Side-chain changes in a nanobody modelled against a DUF4286 domain-containing protein

The target was a DUF4286 domain-containing protein from Bacteroidota, with the sequence: MIVFNTTFHIDETLQDEFIEYILQEFIPMSTKSGILTSARFARIYGSNKDEGLSFAMEFQVETIELLEKWNKEESNYVYNLLMDKFKEKLVGFSTVLQTIDY

The starting nanobody, numbered sequentially along its chain, was: QVQLQESGGGLVQAGGSLRLSCAASGSSIYFLNLGWYRQAPGKEREFVAAIDFLGWTKYADSVKGRFTISRDNAKNTVYLQMNSLKPEDTAVYYCAVIRDYGRGADYWGQGTQVTVSS

Folding the sequences together gives this model.
Amino acid sequence: MIVFNTTFHIDETLQDEFIEYILQEFIPMSTKSGILTSARFARIYGSNKDEGLSFAMEFQVETIELLEKWNKEESNYVYNLLMDKFKEKLVGFSTVLQTIDY
Amino acid sequence: QVQLQESGGGLVQAGGSLRLSCAASGSSIYFLNLGWYRQAPGKEREFVAAIDFLGWTKYADSVKGRFTISRDNAKNTVYLQMNSLKPEDTAVYYCAVIRDYGRGADYWGQGTQVTVSS
Repeated sequence: MIVFNTTFHIDETLQDEFIEYILQEFIPMSTKSGILTSARFARIYGSNKDEGLSFAMEFQVETIELLEKWNKEESNYVYNLLMDKFKEKLVGFSTVLQTIDY
Repeated sequence: QVQLQESGGGLVQAGGSLRLSCAASGSSIYFLNLGWYRQAPGKEREFVAAIDFLGWTKYADSVKGRFTISRDNAKNTVYLQMNSLKPEDTAVYYCAVIRDYGRGADYWGQGTQVTVSS
């Protein structure tokens, strides 16, 4: 199982608008094809208000090949809309994780 | 495992430009996060720039607006475009695979020397 995580950092004055957009638009668009599933969106505990707020946006993907397919076919549209809305106020950094079964 | 080879360093006058390349072999960089570090003589290695697999970038404050990191996954290569170079940019530049959450590096290249004359 592959986990696709993006840590977002956003100015605190945009928190409510950002959360609403992620829940109402970004997650539905990102999961529309069924390649990305099991969305989990959370604020990172201990974020400093004066420096902005950090959030974790997490999806599951069955295989790395499916994540590559999603990235080639869907990622640009979804992330370009996100960046157009929040512009330089939003930055992110993404990681790909492989779960270790136990 | 992934192996990294830097190139494109050299001598350049202040205000000039250089483009560094980091060719990767052994594994695809497609889902790797990559970056550049540099080390001047007698100093610790310092972060310069990073790019994740989606194309998000981070820069050290000292290089923002002058340096641009990019990637070409088809060529398995990462680039650092360095403009408006200053003597204080003189260093050995290392390409690196960035750890999860951008906290340091797992693998390093051998480095390429950049020398900026006044």

All structures and outcomes described here were computed, and none was measured in the laboratory.

The first variant, F31V/G102K, was expected to enhance affinity. In CDR1 of the binder, Phe31 had rested against target residues Ile64, Leu67, Glu68 and Val96, and the smaller valine kept all but Val96. Binder Tyr30 exchanged its earlier hydrogen bond to target Asn71 for one made through its backbone, and the backbone of binder Phe53 also bonded to Asn71. Position 102, in CDR3, made no lasting contact as either glycine or lysine. A compact side chain at 31 may have let the loops settle against the target helix, although the changes were not tested separately. This variant became the parent.

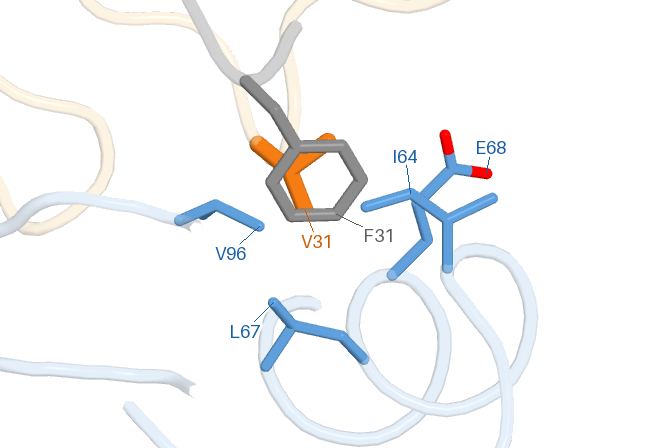
F31V beside target Ile64, Leu67, Glu68 and Val96, with the old side chain in gray, the new one in orange and target residues in blue. Only one of the repeated predictions is pictured each time, with dashes for its possible hydrogen bonds; the text follows the consensus of the predictions, so the two can differ.

With S28H/L54V, predicted binding was essentially unchanged. Ser28 in CDR1 had only grazed target Glu68, whereas histidine hydrogen-bonded to it and lay against Ile64, Glu65 and Glu68. In CDR2, Leu54 had touched target Phe4, Tyr79 and Ser94, and valine retained only Tyr79. The changes might have been individually neutral or might have offset each other, and the parent was kept.

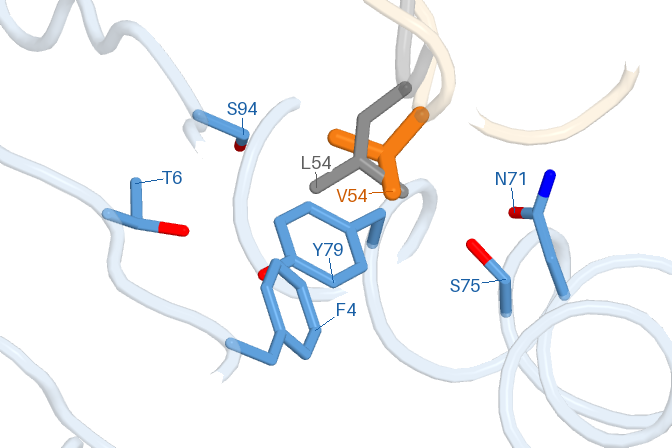
L54V with target Phe4, Tyr79, Ser94 and neighbouring residues.

S28L/F53Y ranked far lower and yielded no reliable bound structure. In the parent, Phe53 of CDR2 lay against target Phe4, Ser94 and Val96. Tyrosine would bring a hydroxyl into this largely nonpolar site, where it might find neither room nor a partner. The leucine introduced at 28, near target Glu68, could also have contributed.

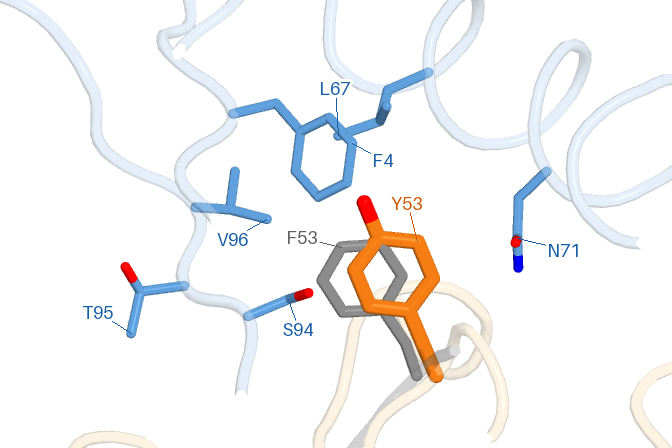
F53Y with target Phe4, Leu67, Asn71, Ser94, Thr95 and Val96.

The predicted effect of S28N/L54M was negative. Asn28 touched target Glu68 and formed a backbone hydrogen bond with it. Met54 kept the contacts of leucine and extended to Trp70 and Ser75, while binder Trp56 gained target Thr6. However, binder Asn33 and Asp52 both lost contact with target Phe93, and Asn33 no longer bonded to the backbone of Ser94. The longer methionine may have shifted the binder away from this strand, at a cost that the added contacts did not repay.

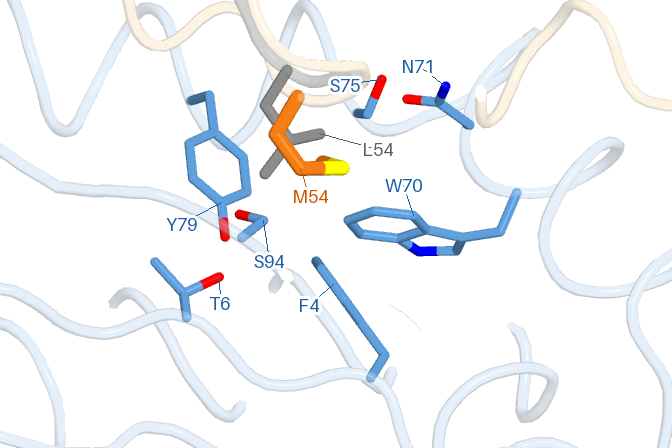
L54M with target Phe4, Trp70, Ser75, Tyr79, Ser94 and nearby residues.

Y30W/D52H was expected to reduce affinity sharply, and the complex could not be modelled with confidence. The parent's Tyr30 lay against target Glu68 and Lys72. Its Asp52, in CDR2, touched Phe93 and hydrogen-bonded to both the side chain and the backbone of Ser94. Histidine is larger and could hardly reproduce the geometry of a carboxylate, so loss of this anchor was a plausible cause, though the bulk of tryptophan at 30 could not be excluded.

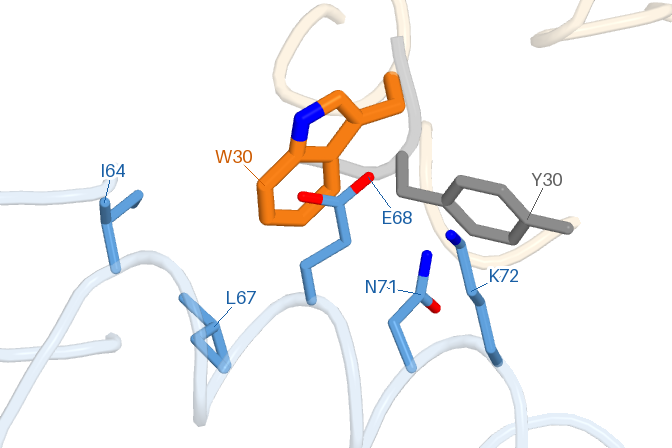
Y30W with target Ile64, Leu67, Glu68, Asn71 and Lys72.

The CDR3 variant R99T/Y101M ranked about level with the parent. Arg99 had no persistent contact, and threonine only brushed target Thr95. Methionine at 101 lay against target Phe93 as tyrosine had, suggesting that this contact did not require an aromatic ring. Neither change was retained.

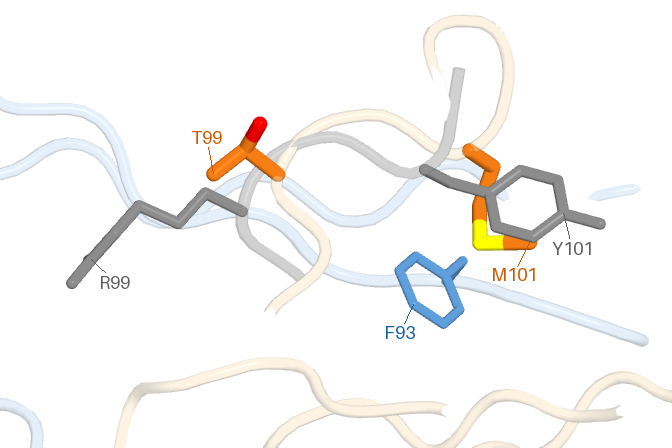
R99T/Y101M with target Phe93.

Predicted binding was reduced by S28F alone. Phenylalanine reached target Ile64 but gave up the serine's light contact with Glu68. A large nonpolar ring probably suited this acidic edge of the site less well than a small polar group, despite finding a hydrophobic partner.

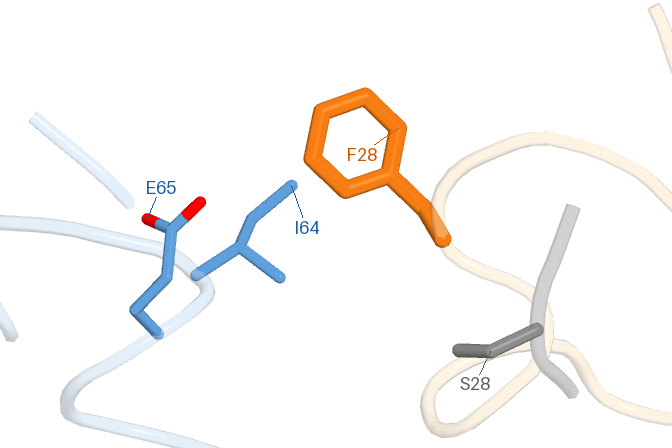
S28F near target Ile64 and Glu65, with the old binder laid onto the new pose.

For Y30L/L54Y, the predicted effect was strongly negative, with no dependable binding arrangement. Leucine removed the ring that had lain against target Glu68 and Lys72, while tyrosine placed a large, rigid side chain where Leu54 had fitted among Phe4, Tyr79 and Ser94. Crowding at 54 would agree with the methionine variant, but either change could have been responsible.

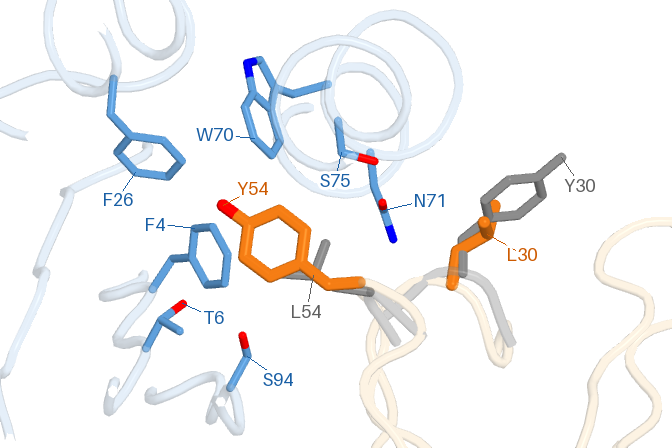
Y30L/L54Y with target Phe4, Thr6, Phe26, Trp70, Asn71, Ser75 and Ser94.

L54D/Y101M also ranked far below the parent and could not be placed confidently on the target. Because Met101 had been tolerated alongside Thr99, the aspartate was the likelier cause. A charge beside the rings of target Phe4 and Tyr79 would have to shed water with little compensation.

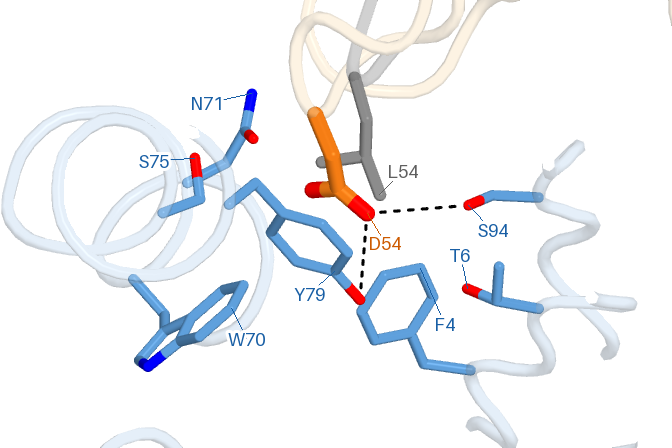
L54D with target Phe4, Tyr79, Ser94 and surrounding residues.

W56F left predicted binding about the same. Trp56, in CDR2, covered a hydrophobic patch formed by target Phe8, Met83, Leu90, Val91 and Gly92. Phenylalanine occupied much the same patch, losing Leu90 and gaining Tyr79, so the larger ring system and its indole nitrogen appeared dispensable. The parent remained in place.

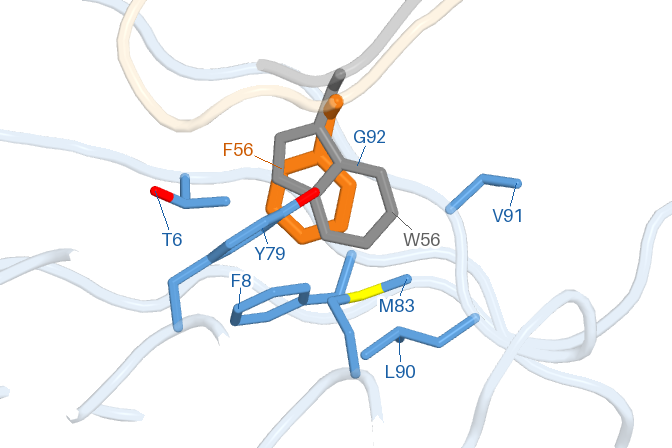
W56F with target Thr6, Phe8, Tyr79, Met83, Leu90, Val91 and Gly92.

W56S was expected to reduce affinity greatly, and no credible complex emerged. A small, polar serine could not span the surface from target Phe8 to Met83 and Val91, and presumably left most of the patch uncovered.

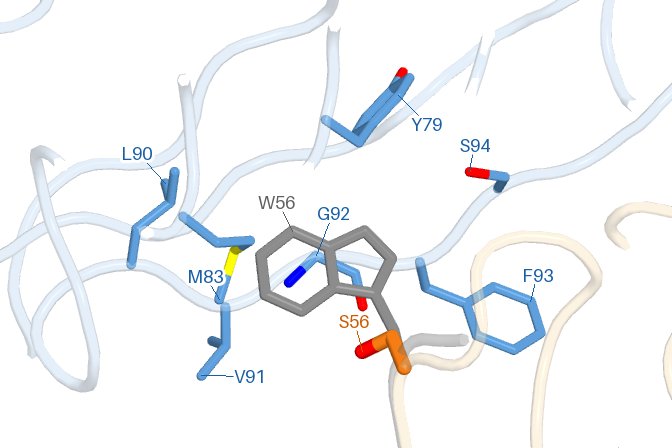
W56S near target Tyr79, Met83 and Leu90 to Ser94, with the variant laid onto the earlier design's pose.

With W56V, predicted binding was again greatly reduced and the binder's position was uncertain. Valine is nonpolar but short and branched. Taken with the phenylalanine and serine variants, this suggested that hydrophobicity alone was insufficient and that the patch needed the reach and flat face of a ring.

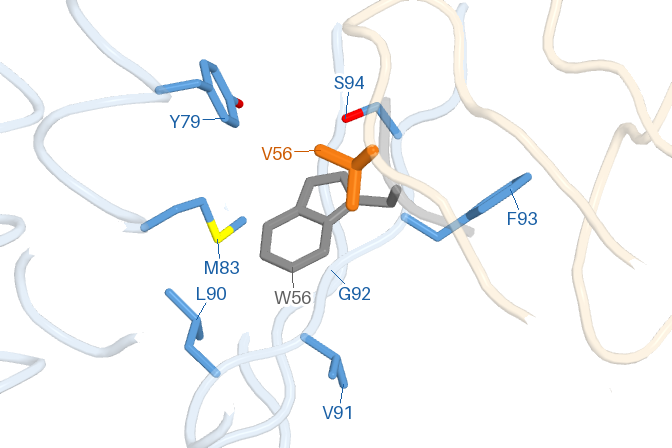
W56V with target Tyr79, Met83 and Leu90 to Ser94.

The predicted effect of L54S/Y101L was strongly negative, and no bound structure could be trusted. Serine would forfeit the nonpolar packing of Leu54 on target Phe4 and Tyr79, echoing the aspartate variant. Leucine at 101 was never tested alone, however, and might also have disturbed the contact with target Phe93.

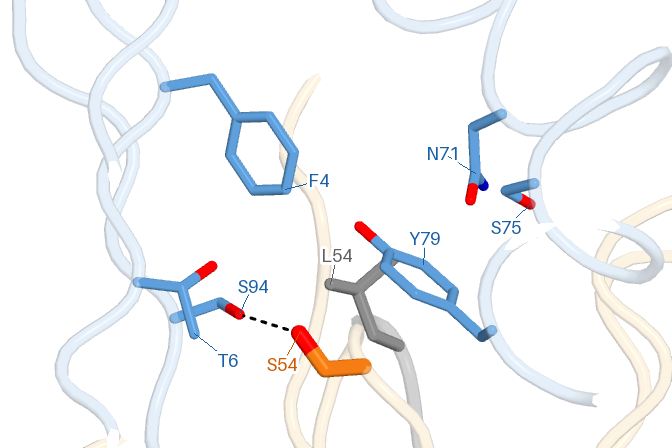
L54S with target Phe4, Tyr79, Ser94 and adjacent residues.

L54V on its own ranked higher and became the new parent. Valine touched target Phe4 and Tyr79 and relinquished Ser94. The site thus seemed to favor a compact hydrophobic residue, since every longer or polar replacement had appeared in a lower-ranking variant. When paired earlier with His28, valine had not reached Phe4 and no benefit was predicted, which suggested that the histidine had masked its advantage.

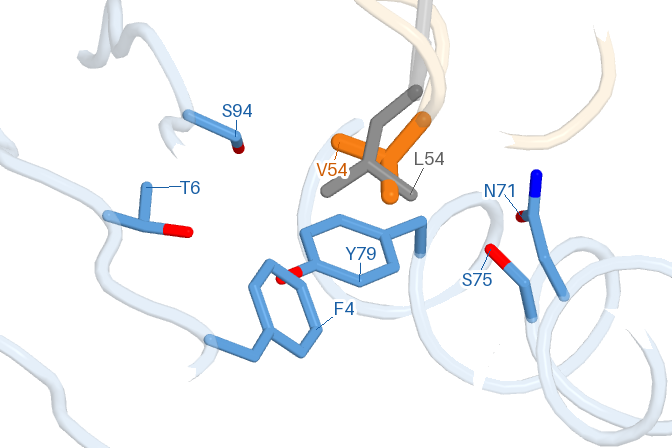
L54V with target Phe4, Thr6, Asn71, Ser75, Tyr79 and Ser94.

Predicted binding was improved further by F53M/W56F, which was carried forward as the parent. Like the phenylalanine it replaced, Met53 touched target Phe4, Leu67 and Ser94 and made the backbone hydrogen bond to Asn71. It lost Val96 but now packed against Asn71, as did binder Tyr30. Phe56 preserved the tryptophan's contacts, which in the Val54 background included both Tyr79 and Leu90. The flexible methionine may have allowed a closer fit to the helix. W56F had been neutral earlier, but in a different parent, so the gain could not be assigned to methionine alone.

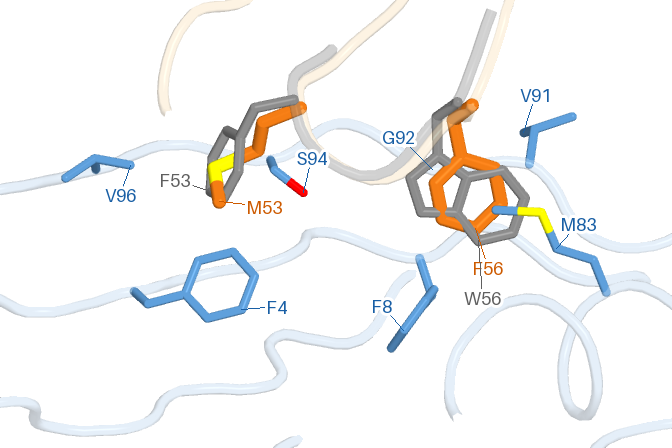
F53M/W56F with target Phe4, Phe8, Met83, Val91, Gly92, Ser94 and Val96.

V31L/K58R had no appreciable predicted effect and was not adopted. Leu31 met the same target residues as valine, namely Ile64, Leu67 and Glu68, and neither lysine nor arginine at CDR2 position 58 engaged the target consistently. Binder Met53 moved from Leu67 and Asn71 toward Val96, and Tyr30 stopped packing against Asn71, apparently with little net cost.

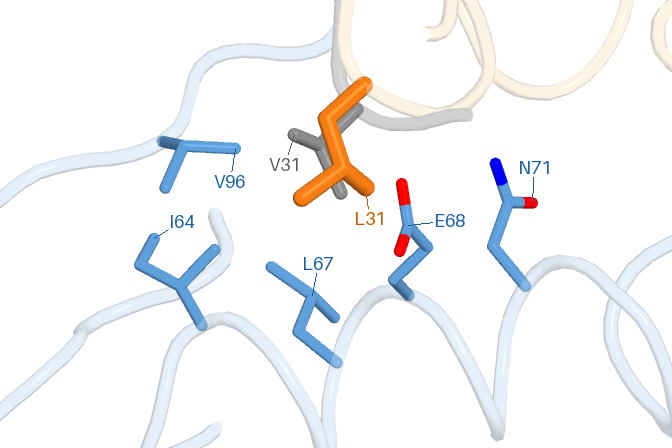
V31L with target Ile64, Leu67, Glu68, Asn71 and Val96.

Y30S ranked lower than the parent. Serine preserved the backbone hydrogen bond to target Asn71 but lost the tyrosine's packing against Glu68, Asn71 and Lys72. The ring therefore appeared to make its own contribution, probably by covering the aliphatic portions of these polar side chains.

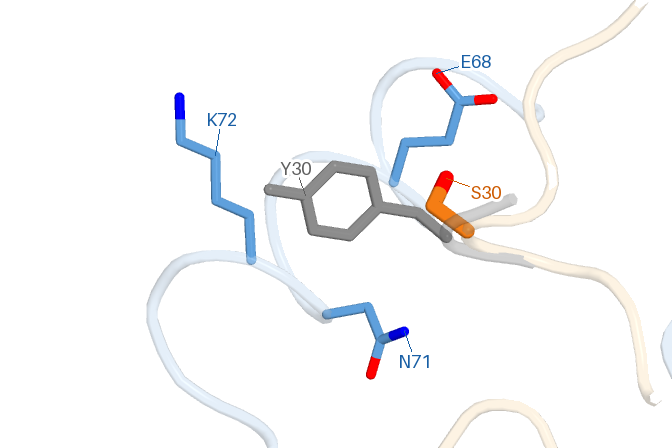
Y30S with target Glu68, Asn71 and Lys72.

The best design overall carried F31V/F53M/L54V/W56F/G102K. It ranked far higher than the starting nanobody, and its interface was predicted with moderate confidence. Its sequence was: QVQLQESGGGLVQAGGSLRLSCAASGSSIYVLNLGWYRQAPGKEREFVAAIDMVGFTKYADSVKGRFTISRDNAKNTVYLQMNSLKPEDTAVYYCAVIRDYKRGADYWGQGTQVTVSS

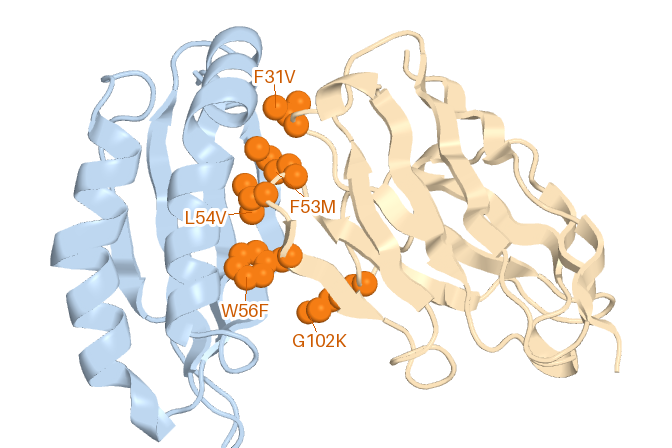
The final complex, with the target in pale blue, the binder in pale orange and the side chains that differ from the start as orange spheres.

The predictions favored an interface carried by CDR1 and CDR2. Against the target helix from Ile64 to Lys72, the preferred binder had tyrosine at 30, an aliphatic valine or leucine at 31, and backbone hydrogen bonds from positions 30 and 53 to Asn71. Serine was sufficient at 28 and bonded to target Glu68 in the final model. In CDR2, the favored combination was a flexible, nonpolar methionine at 53, a compact valine at 54 against target Phe4 and Tyr79, and an aromatic ring at 56 over the patch around Phe8, Met83 and Val91. Binder Asn33 and Asp52 supplied hydrogen bonds to target Ser94 that appeared worth preserving, whereas CDR3 added only a fairly tolerant contact between position 101 and target Phe93.

The clearest changes to avoid were small side chains at 56, serine at 30 and phenylalanine at 28. Paired changes also argued, less directly, against long, bulky or polar residues at 54, tyrosine at 53 and histidine in place of Asp52. Throughout, the predictions favored side chains that fitted their sites and preserved the hydrogen bonds to Asn71 and Ser94 over those that merely touched more of the target.